# Side-chain substitutions in a nanobody against ATP synthase epsilon chain

The target, ATP synthase epsilon chain: MAELNVEIVSEERSIWSGAASAVSARTVNGEIGILPGHTPMLAVLGDGEVVVRTTDGGTVTAQAHGGFFSVDHDRVVIAATSARLGDAAAA

The starting nanobody, numbered sequentially along its chain: QVQLQESGGGLVQAGGSLRLSCTTSGFIDSIYVLSWFRQAPGEEREFVGAIMRRSGSPDYADSVKGRFTISRDNAKNTFYLQMNSLKTEDTAVYYCAALALLRGPPQYHRMYWGQGTQVTVSS

Structure prediction before any mutation:
């Protein structure tokens, strides 16, 4: 099964990365869902939740503000001035 | 590994134009997305626009769409923000930023930022 390589970057550095089967995000033009094989795209992030469906069957969520979302050759990067993981488990 | 230097800021009258430059150096082949942000005093940093290095198709925040254009000169490793029809609300420090893919275990992306250049739009 093809997969996405996903990263969430807050300010300078990656705060999460992993393999995913799908990513959805809110852009200024509405919600968008990305599956493996998506054509290259850049979009302006809107306010809202980024949802990553991981290849192991889990879900990672993040709140992201002030940035962009990109996909190219199955690499998805959410880069924002402010991003927080929504479901980070306690260690 | 990637360094960015902005230039071209200054004072300009409302309705005028200004072109900012961002010169990139270091491991520039790792750059995936080039972008511009701005920050006015007392405000959070605001996204202005970005361009994917390979595709060249830019996107812009609604507040600048139609007035600002991002372009590249790959021979000079330089990227530009052409700002037209400037408004006093465009007054800010402008930052260029590069999203780069770092190789190594693990492989990951990182944002590199310039030091910023001041743009002041007077009425």
């Amino acid at each position: 099964m093809a997969e996405l390589n996903v990263e969430i970057v807050s300010e300078e550095r990656s705060i999460w990365s992993g393999a995913a089967s799908a990513v959805s995000a809110r852009t200024v033009n509405g919600e968008i869902g990305i599956l493996p094989g998506h054509t290259p795209m850049l979009a302006v992030l809107g306010d809202g939740e980024v949802v990553v469906r991981t290849t192991d069957g889990g879900t990672v969520t993040a709140q992201a503000h002030g940035g962009f979302f990109s996909v190219d050759h199955d690499r998805v990067v959410i880069a924002a001035t402010s991003a927080r993981l929504g479901d980070a488990a306690a260690a | 590994q990637v360094q960015l230097q902005e230039s071209g800021g200054g004072l300009v009258q409302a309705g005028g134009s200004l072109r900012l430059s961002c010169t990139t150096s270091g491991f520039i082949d790792s750059i995936y997305v080039l972008s511009w942000f701005r920050q006015a005093p007392g405000e959070e940093r605001e996204f202005v626009g970005a361009i994917m290095r390979r595709s060249g198709s830019p996107d812009y925040a609604d507040s600048v769409k139609g007035r600002f254009t991002i372009s590249r000169d790959n021979a000079k490793n330089t990227f530009y923000l052409q700002m037209n029809s400037l408004k006093t609300e465009d007054t800010a420090v402008y930052y260029c930023a590069a999203l780069a893919l770092l190789r190594g275990p693990p492989q990951y992306h990182r944002m590199y930022w310039g030091q910023g250049t001041q743009v002041t739009v007077s009425s």

All structures and changes in binding described here are computed predictions rather than experimental observations.

## P58A, Q107P and Y108R

What happens when the binder takes P58A in CDR2 with Q107P and Y108R in CDR3? The combination is predicted to boost binding, and this mutant becomes the current lead.

Gln107 and Tyr108 only grazed the target. Now Pro107 rests against target Ser14, and the backbone of Arg108 hydrogen-bonds to target Glu7. Position 58 has no lasting contact either way, while binder Ser35 gains one with target Phe68. A better-seated CDR3 may be responsible, but no single substitution can take the credit.

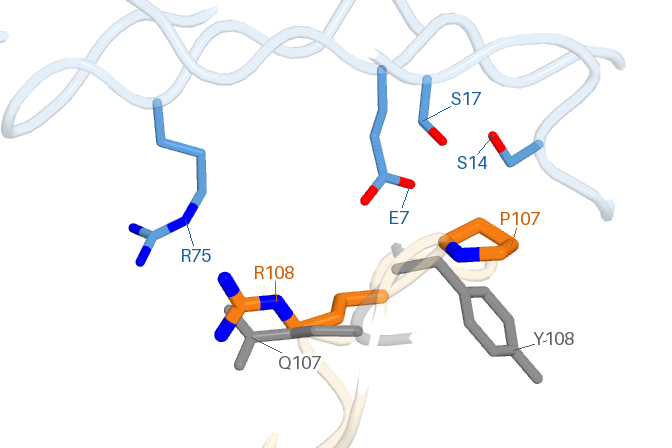
Y108R and Q107P, with old side chains in gray, new ones in orange, and target Glu7, Ser14, Ser17 and Arg75 in blue. In every panel, a dashed line is a polar contact in that particular model; the text counts only contacts that most of the models share.

## L102I

Does moving a side-chain branch with L102I matter? Predicted binding is essentially unchanged, so Leu102 stays.

Neither residue at this CDR3 position steadily touches the target. Elsewhere, the Pro107 and Arg108 contacts disappear, while binder Tyr32 and Glu44 gain hydrogen bonds to target Ser70 and His65, respectively. These shifts may offset one another.

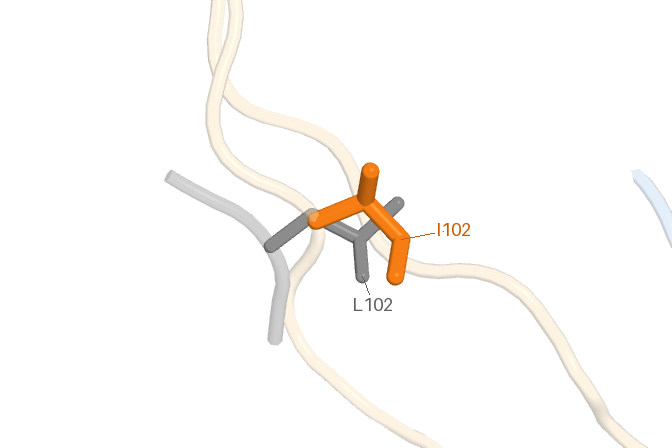
L102I, with no target residue near enough to be drawn.

## V33S, H109L and M111H

How does a mutant with V33S, H109L and M111H fare? It is expected to be a weaker binder and is set aside.

Val33 lay against target Leu42 and Phe68, whereas the small, polar Ser33 only brushes Phe68. Leu109 keeps the backbone hydrogen bond to target Glu7 but cannot make histidine's side-chain bond. Met111 paired its backbone with that of target Glu12 and touched Phe68; His111 instead bonds to the target backbone at Ser10 and Glu11. Poorer nonpolar cover for Phe68 is one plausible cause.

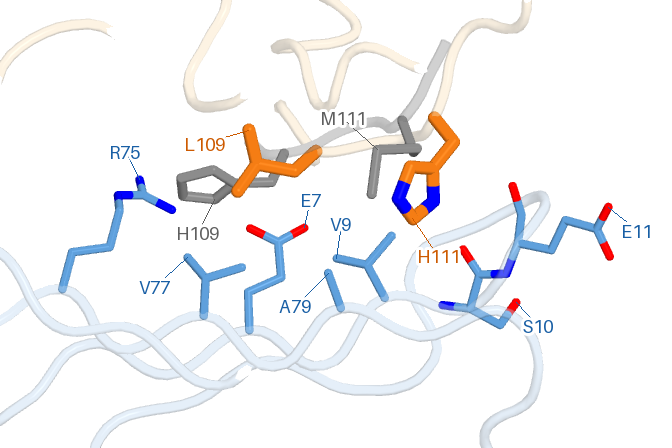
H109L and M111H beside target Glu7, Val9, Ser10, Glu11, Arg75, Val77 and Ala79.

## S57I and R108L

What should we expect from S57I with R108L? The pair is predicted to boost binding, and both substitutions enter the current lead.

Ser57 had no stable partner, but Ile57 reaches target Pro40, whose nonpolar ring suits it. Leu108 gives up the backbone hydrogen bond and leans on target Glu7 and Ser14, while binder Tyr32 gains a hydrogen bond to target Ser70. Added packing may explain the gain, although the two substitutions' effects cannot be separated.

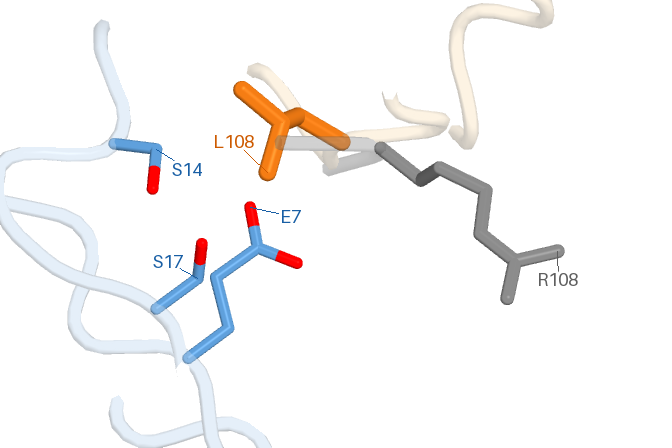
R108L near target Glu7, Ser14 and Ser17.

## L108N

And if L108N makes that position polar? This mutant is expected to be a stronger binder and takes over as the current lead.

Asn108 trades leucine's packing for the backbone hydrogen bond to target Glu7. Binder Ile57 also reaches target Met41, and binder Tyr32 shifts from target Val77 to Arg75. Arginine made the same backbone bond, so that bond alone is an incomplete explanation. Asparagine may better suit the loop's shape.

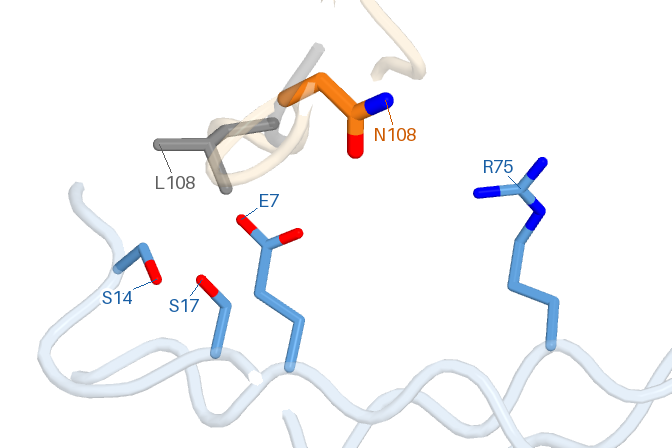
L108N near target Glu7, Ser14, Ser17 and Arg75.

## Y32R, D59W and M111R

Where do Y32R, D59W and M111R take the design? They are predicted to diminish binding sharply, and none is kept.

In the current lead, Tyr32 hydrogen-bonds to target Ser70, Asp59 touches target Leu42, and Met111 engages target Glu12 and Phe68. The mutant cannot be placed reliably on the target, so its new contacts, and which substitution matters most, are unknown.

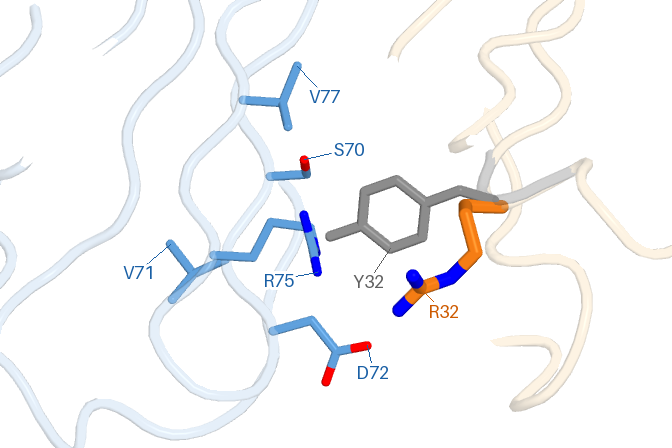
Y32R overlaid on the current lead's pose, with target Ser70, Val71, Asp72, Arg75 and Val77.

## I51L and I57V

What about two nonpolar exchanges in CDR2, I51L and I57V? Binding is expected to stay about the same, and the current lead stands.

Either residue at 51 only skims target Leu42. The shorter Val57 lets go of target Pro40, keeps Met41 and picks up Leu42, suggesting that this nonpolar patch accepts either branched side chain.

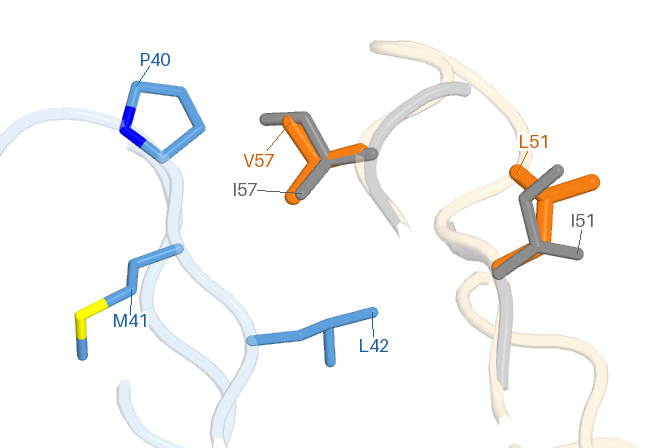
I57V and I51L beside target Pro40, Met41 and Leu42.

## P106R

What does P106R do in CDR3? It is predicted to diminish binding, so the proline remains.

Pro106 merely grazed target Glu7 and Ser17, and Arg106 finds no steady partner. Elsewhere, binder Asn108 loses its bond to Glu7 and binder Ile57 leaves target Met41, although binder Arg110 gains a salt bridge with target Glu12. Proline restricts the backbone, so its value may lie in shaping the loop.

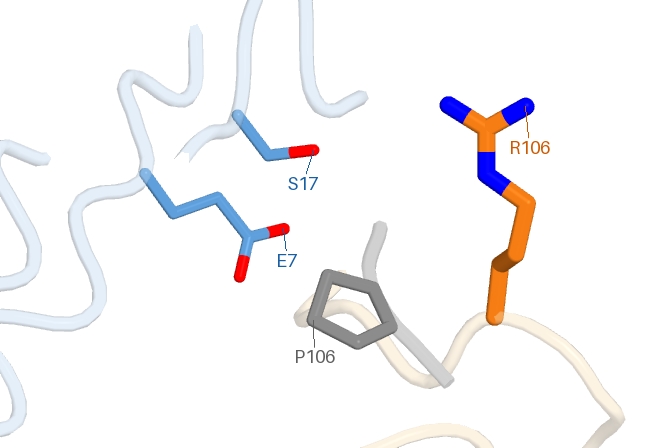
P106R with target Glu7 and Ser17.

## V33W, H109F and R110E

Which way do V33W, H109F and R110E move things? The mutant is expected to be a much weaker binder and is dropped.

Val33 touched target Phe68; the bulky Trp33 also reaches Leu42 and hydrogen-bonds to target Ser70, which binder Tyr32 releases. Phe109 preserves histidine's packing but loses the side-chain bond to target Glu7. Glu110 removes a positive charge near target Arg13, yet brushes the acidic Glu12. Crowding at 33 could contribute, but the contacts do not clearly explain so large a loss.

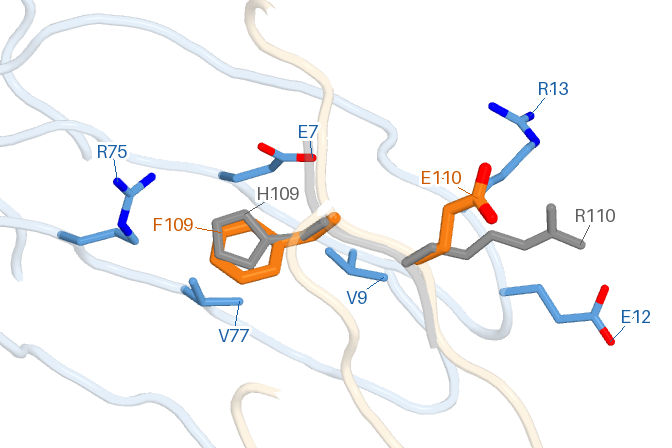
H109F and R110E among target Glu7, Val9, Glu12, Arg13, Arg75 and Val77.

## P106E and R110E

How does CDR3 respond to two acidic substitutions, P106E and R110E? Together they are predicted to diminish binding, and neither is adopted.

Glu110 lies against target Arg13, replacing a like-charge pairing, which looks helpful. However, Glu106 makes no lasting contact, and the Asn108 bond to target Glu7 disappears, as it did with P106R. Losing the proline may be the shared cost.

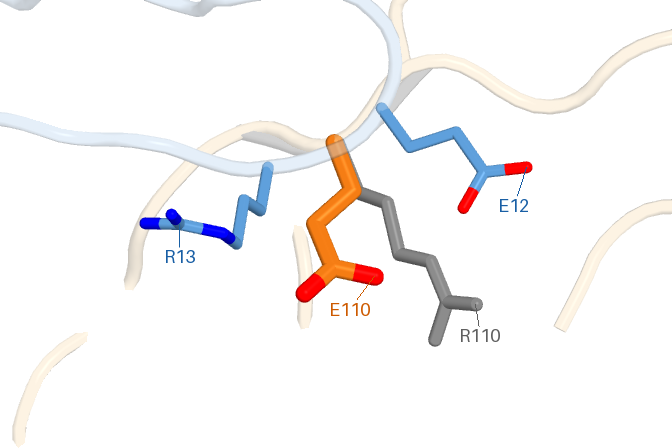
R110E beside target Glu12 and Arg13.

## Y32K

What follows when Y32K exchanges a ring for a positive charge in CDR1? Predicted binding holds roughly level, and Tyr32 is retained.

Tyrosine hydrogen-bonded to target Ser70 and lay against Ser70, Asp72 and Arg75. Lysine instead forms a salt bridge with Asp72, which may compensate for the lost contacts.

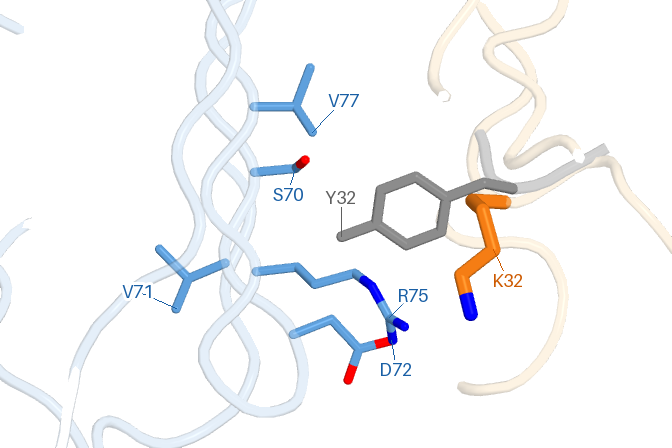
Y32K near target Ser70, Val71, Asp72, Arg75 and Val77.

## P106T, N108I and M111K

What is the effect of P106T, N108I and M111K? They are predicted to diminish binding greatly, leaving the current lead in place.

Thr106 has no steady partner, and Ile108 swaps the bond to target Glu7 for contact with Arg13. Lys111 loses methionine's backbone pairing with target Glu12 and its packing against Phe68, only skimming Glu11 and Thr81. A charged tip probably suits that aromatic surface poorly, though the other substitutions may share the blame.

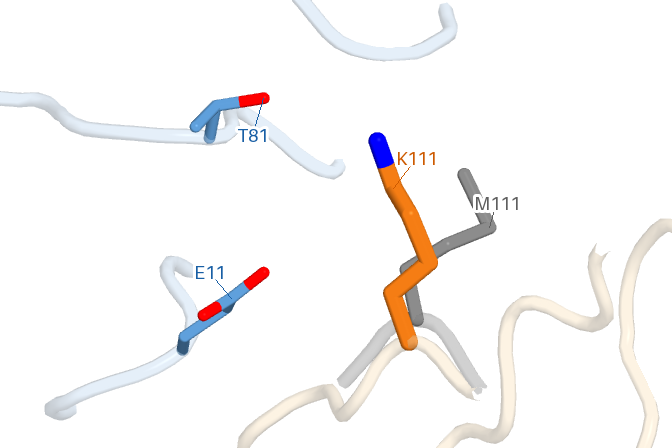
M111K with target Glu11 and Thr81, the previous binder overlaid on the mutant's pose.

## A50W and M111R

How does A50W with M111R compare? This mutant is expected to be a far weaker binder and is not carried forward.

Ala50 sat at the fringe of target Leu42 and Phe68, while Met111 engaged target Glu12 and Phe68. No dependable bound structure emerges for the mutant, so crowding by tryptophan and a misplaced arginine charge remain only possibilities.

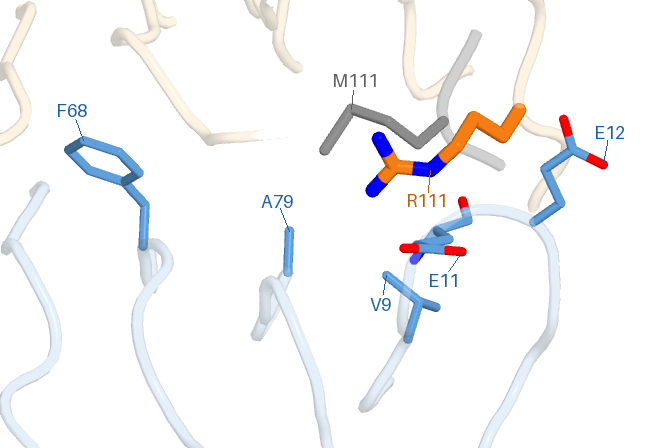
M111R with target Val9, Glu11, Glu12, Phe68 and Ala79.

## S35T, A58V and R110G

What comes of S35T, A58V and R110G, one in each CDR? The set is predicted to diminish binding steeply and is discarded.

Thr35 still meets target Phe68, and Val58, like alanine, hardly reaches target Leu42. Gly110 removes the like charge near target Arg13 and has no stable contact. These modest changes do not account for the outcome. Glycine might loosen CDR3, or the added branches might strain the binder's own packing.

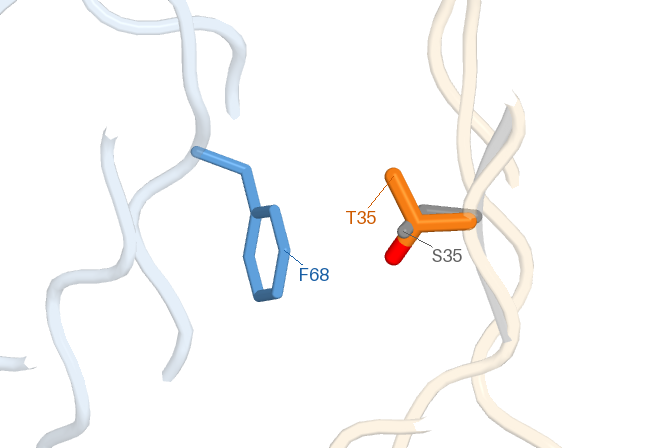
S35T beside target Phe68.

## I51L

Does I51L behave differently on its own? It is predicted to leave binding much as it was, so Ile51 stays.

Both isomers make only glancing contact with target Leu42. Binder Ile57 loses target Met41 without evident cost, suggesting that this contact is dispensable.

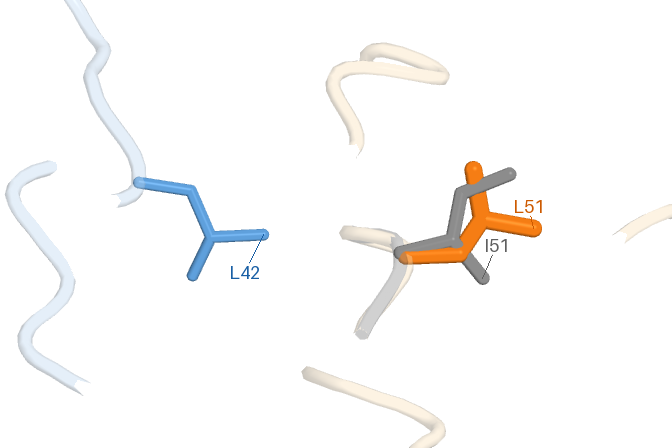
I51L beside target Leu42.

## H109Y

What does a different ring, H109Y, bring? The mutant is expected to bind about as well as the current lead, which keeps His109.

Tyr109 retains the backbone hydrogen bond to target Glu7 and the packing against Glu7 and Val77. It loses the side-chain bond and the contact with target Arg75. That missing bond is therefore unlikely to explain, by itself, the results for the Leu109 and Phe109 mutants.

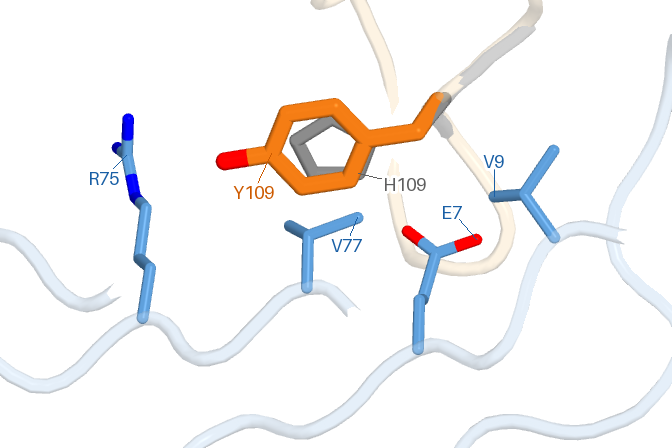
H109Y near target Glu7, Val9, Arg75 and Val77.

## What this target wants from a binder

The best design overall carries S57I, P58A, Q107P and Y108N, and is expected to be a much stronger binder than the starting nanobody.

Its sequence: QVQLQESGGGLVQAGGSLRLSCTTSGFIDSIYVLSWFRQAPGEEREFVGAIMRRSGIADYADSVKGRFTISRDNAKNTFYLQMNSLKTEDTAVYYCAALALLRGPPPNHRMYWGQGTQVTVSS

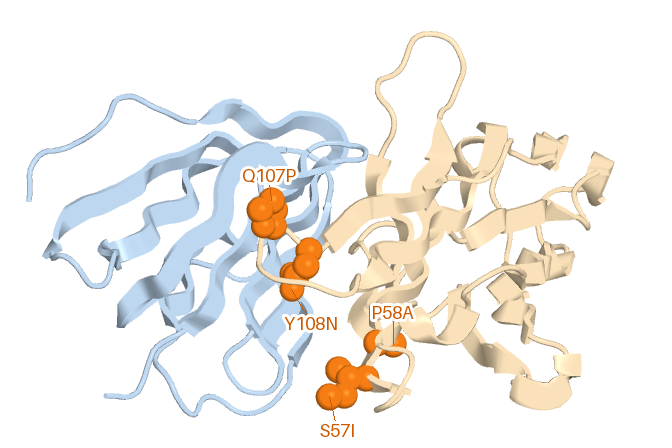
The final complex, with the target in pale blue, the binder in pale orange, and side chains that differ from the start as orange spheres.

The predictions favor uncharged, mostly nonpolar cover for target Phe68, supplied by binder Val33, Ser35, Phe47, Leu99 and Met111, with framework Phe37 and Arg45 against target Thr81. A branched nonpolar residue at binder position 57, isoleucine or valine, suits the target stretch from Pro40 to Leu42.

In the modelled CDR3, the backbones of Asn108 and His109 bond to target Glu7, and that of Met111 pairs with target Glu12. Proline is favored at 106 and asparagine at 108, while 109 accepts histidine or tyrosine. In CDR1, position 32 can use tyrosine to engage target Ser70 or lysine to pair with target Asp72.

The predictions argue against a charged residue in place of Pro106. They also caution against replacing Met111 or Val33, adding bulk at 50, or changing Arg110 merely to relieve its like-charge pairing, although those warnings all come from mutants with several substitutions.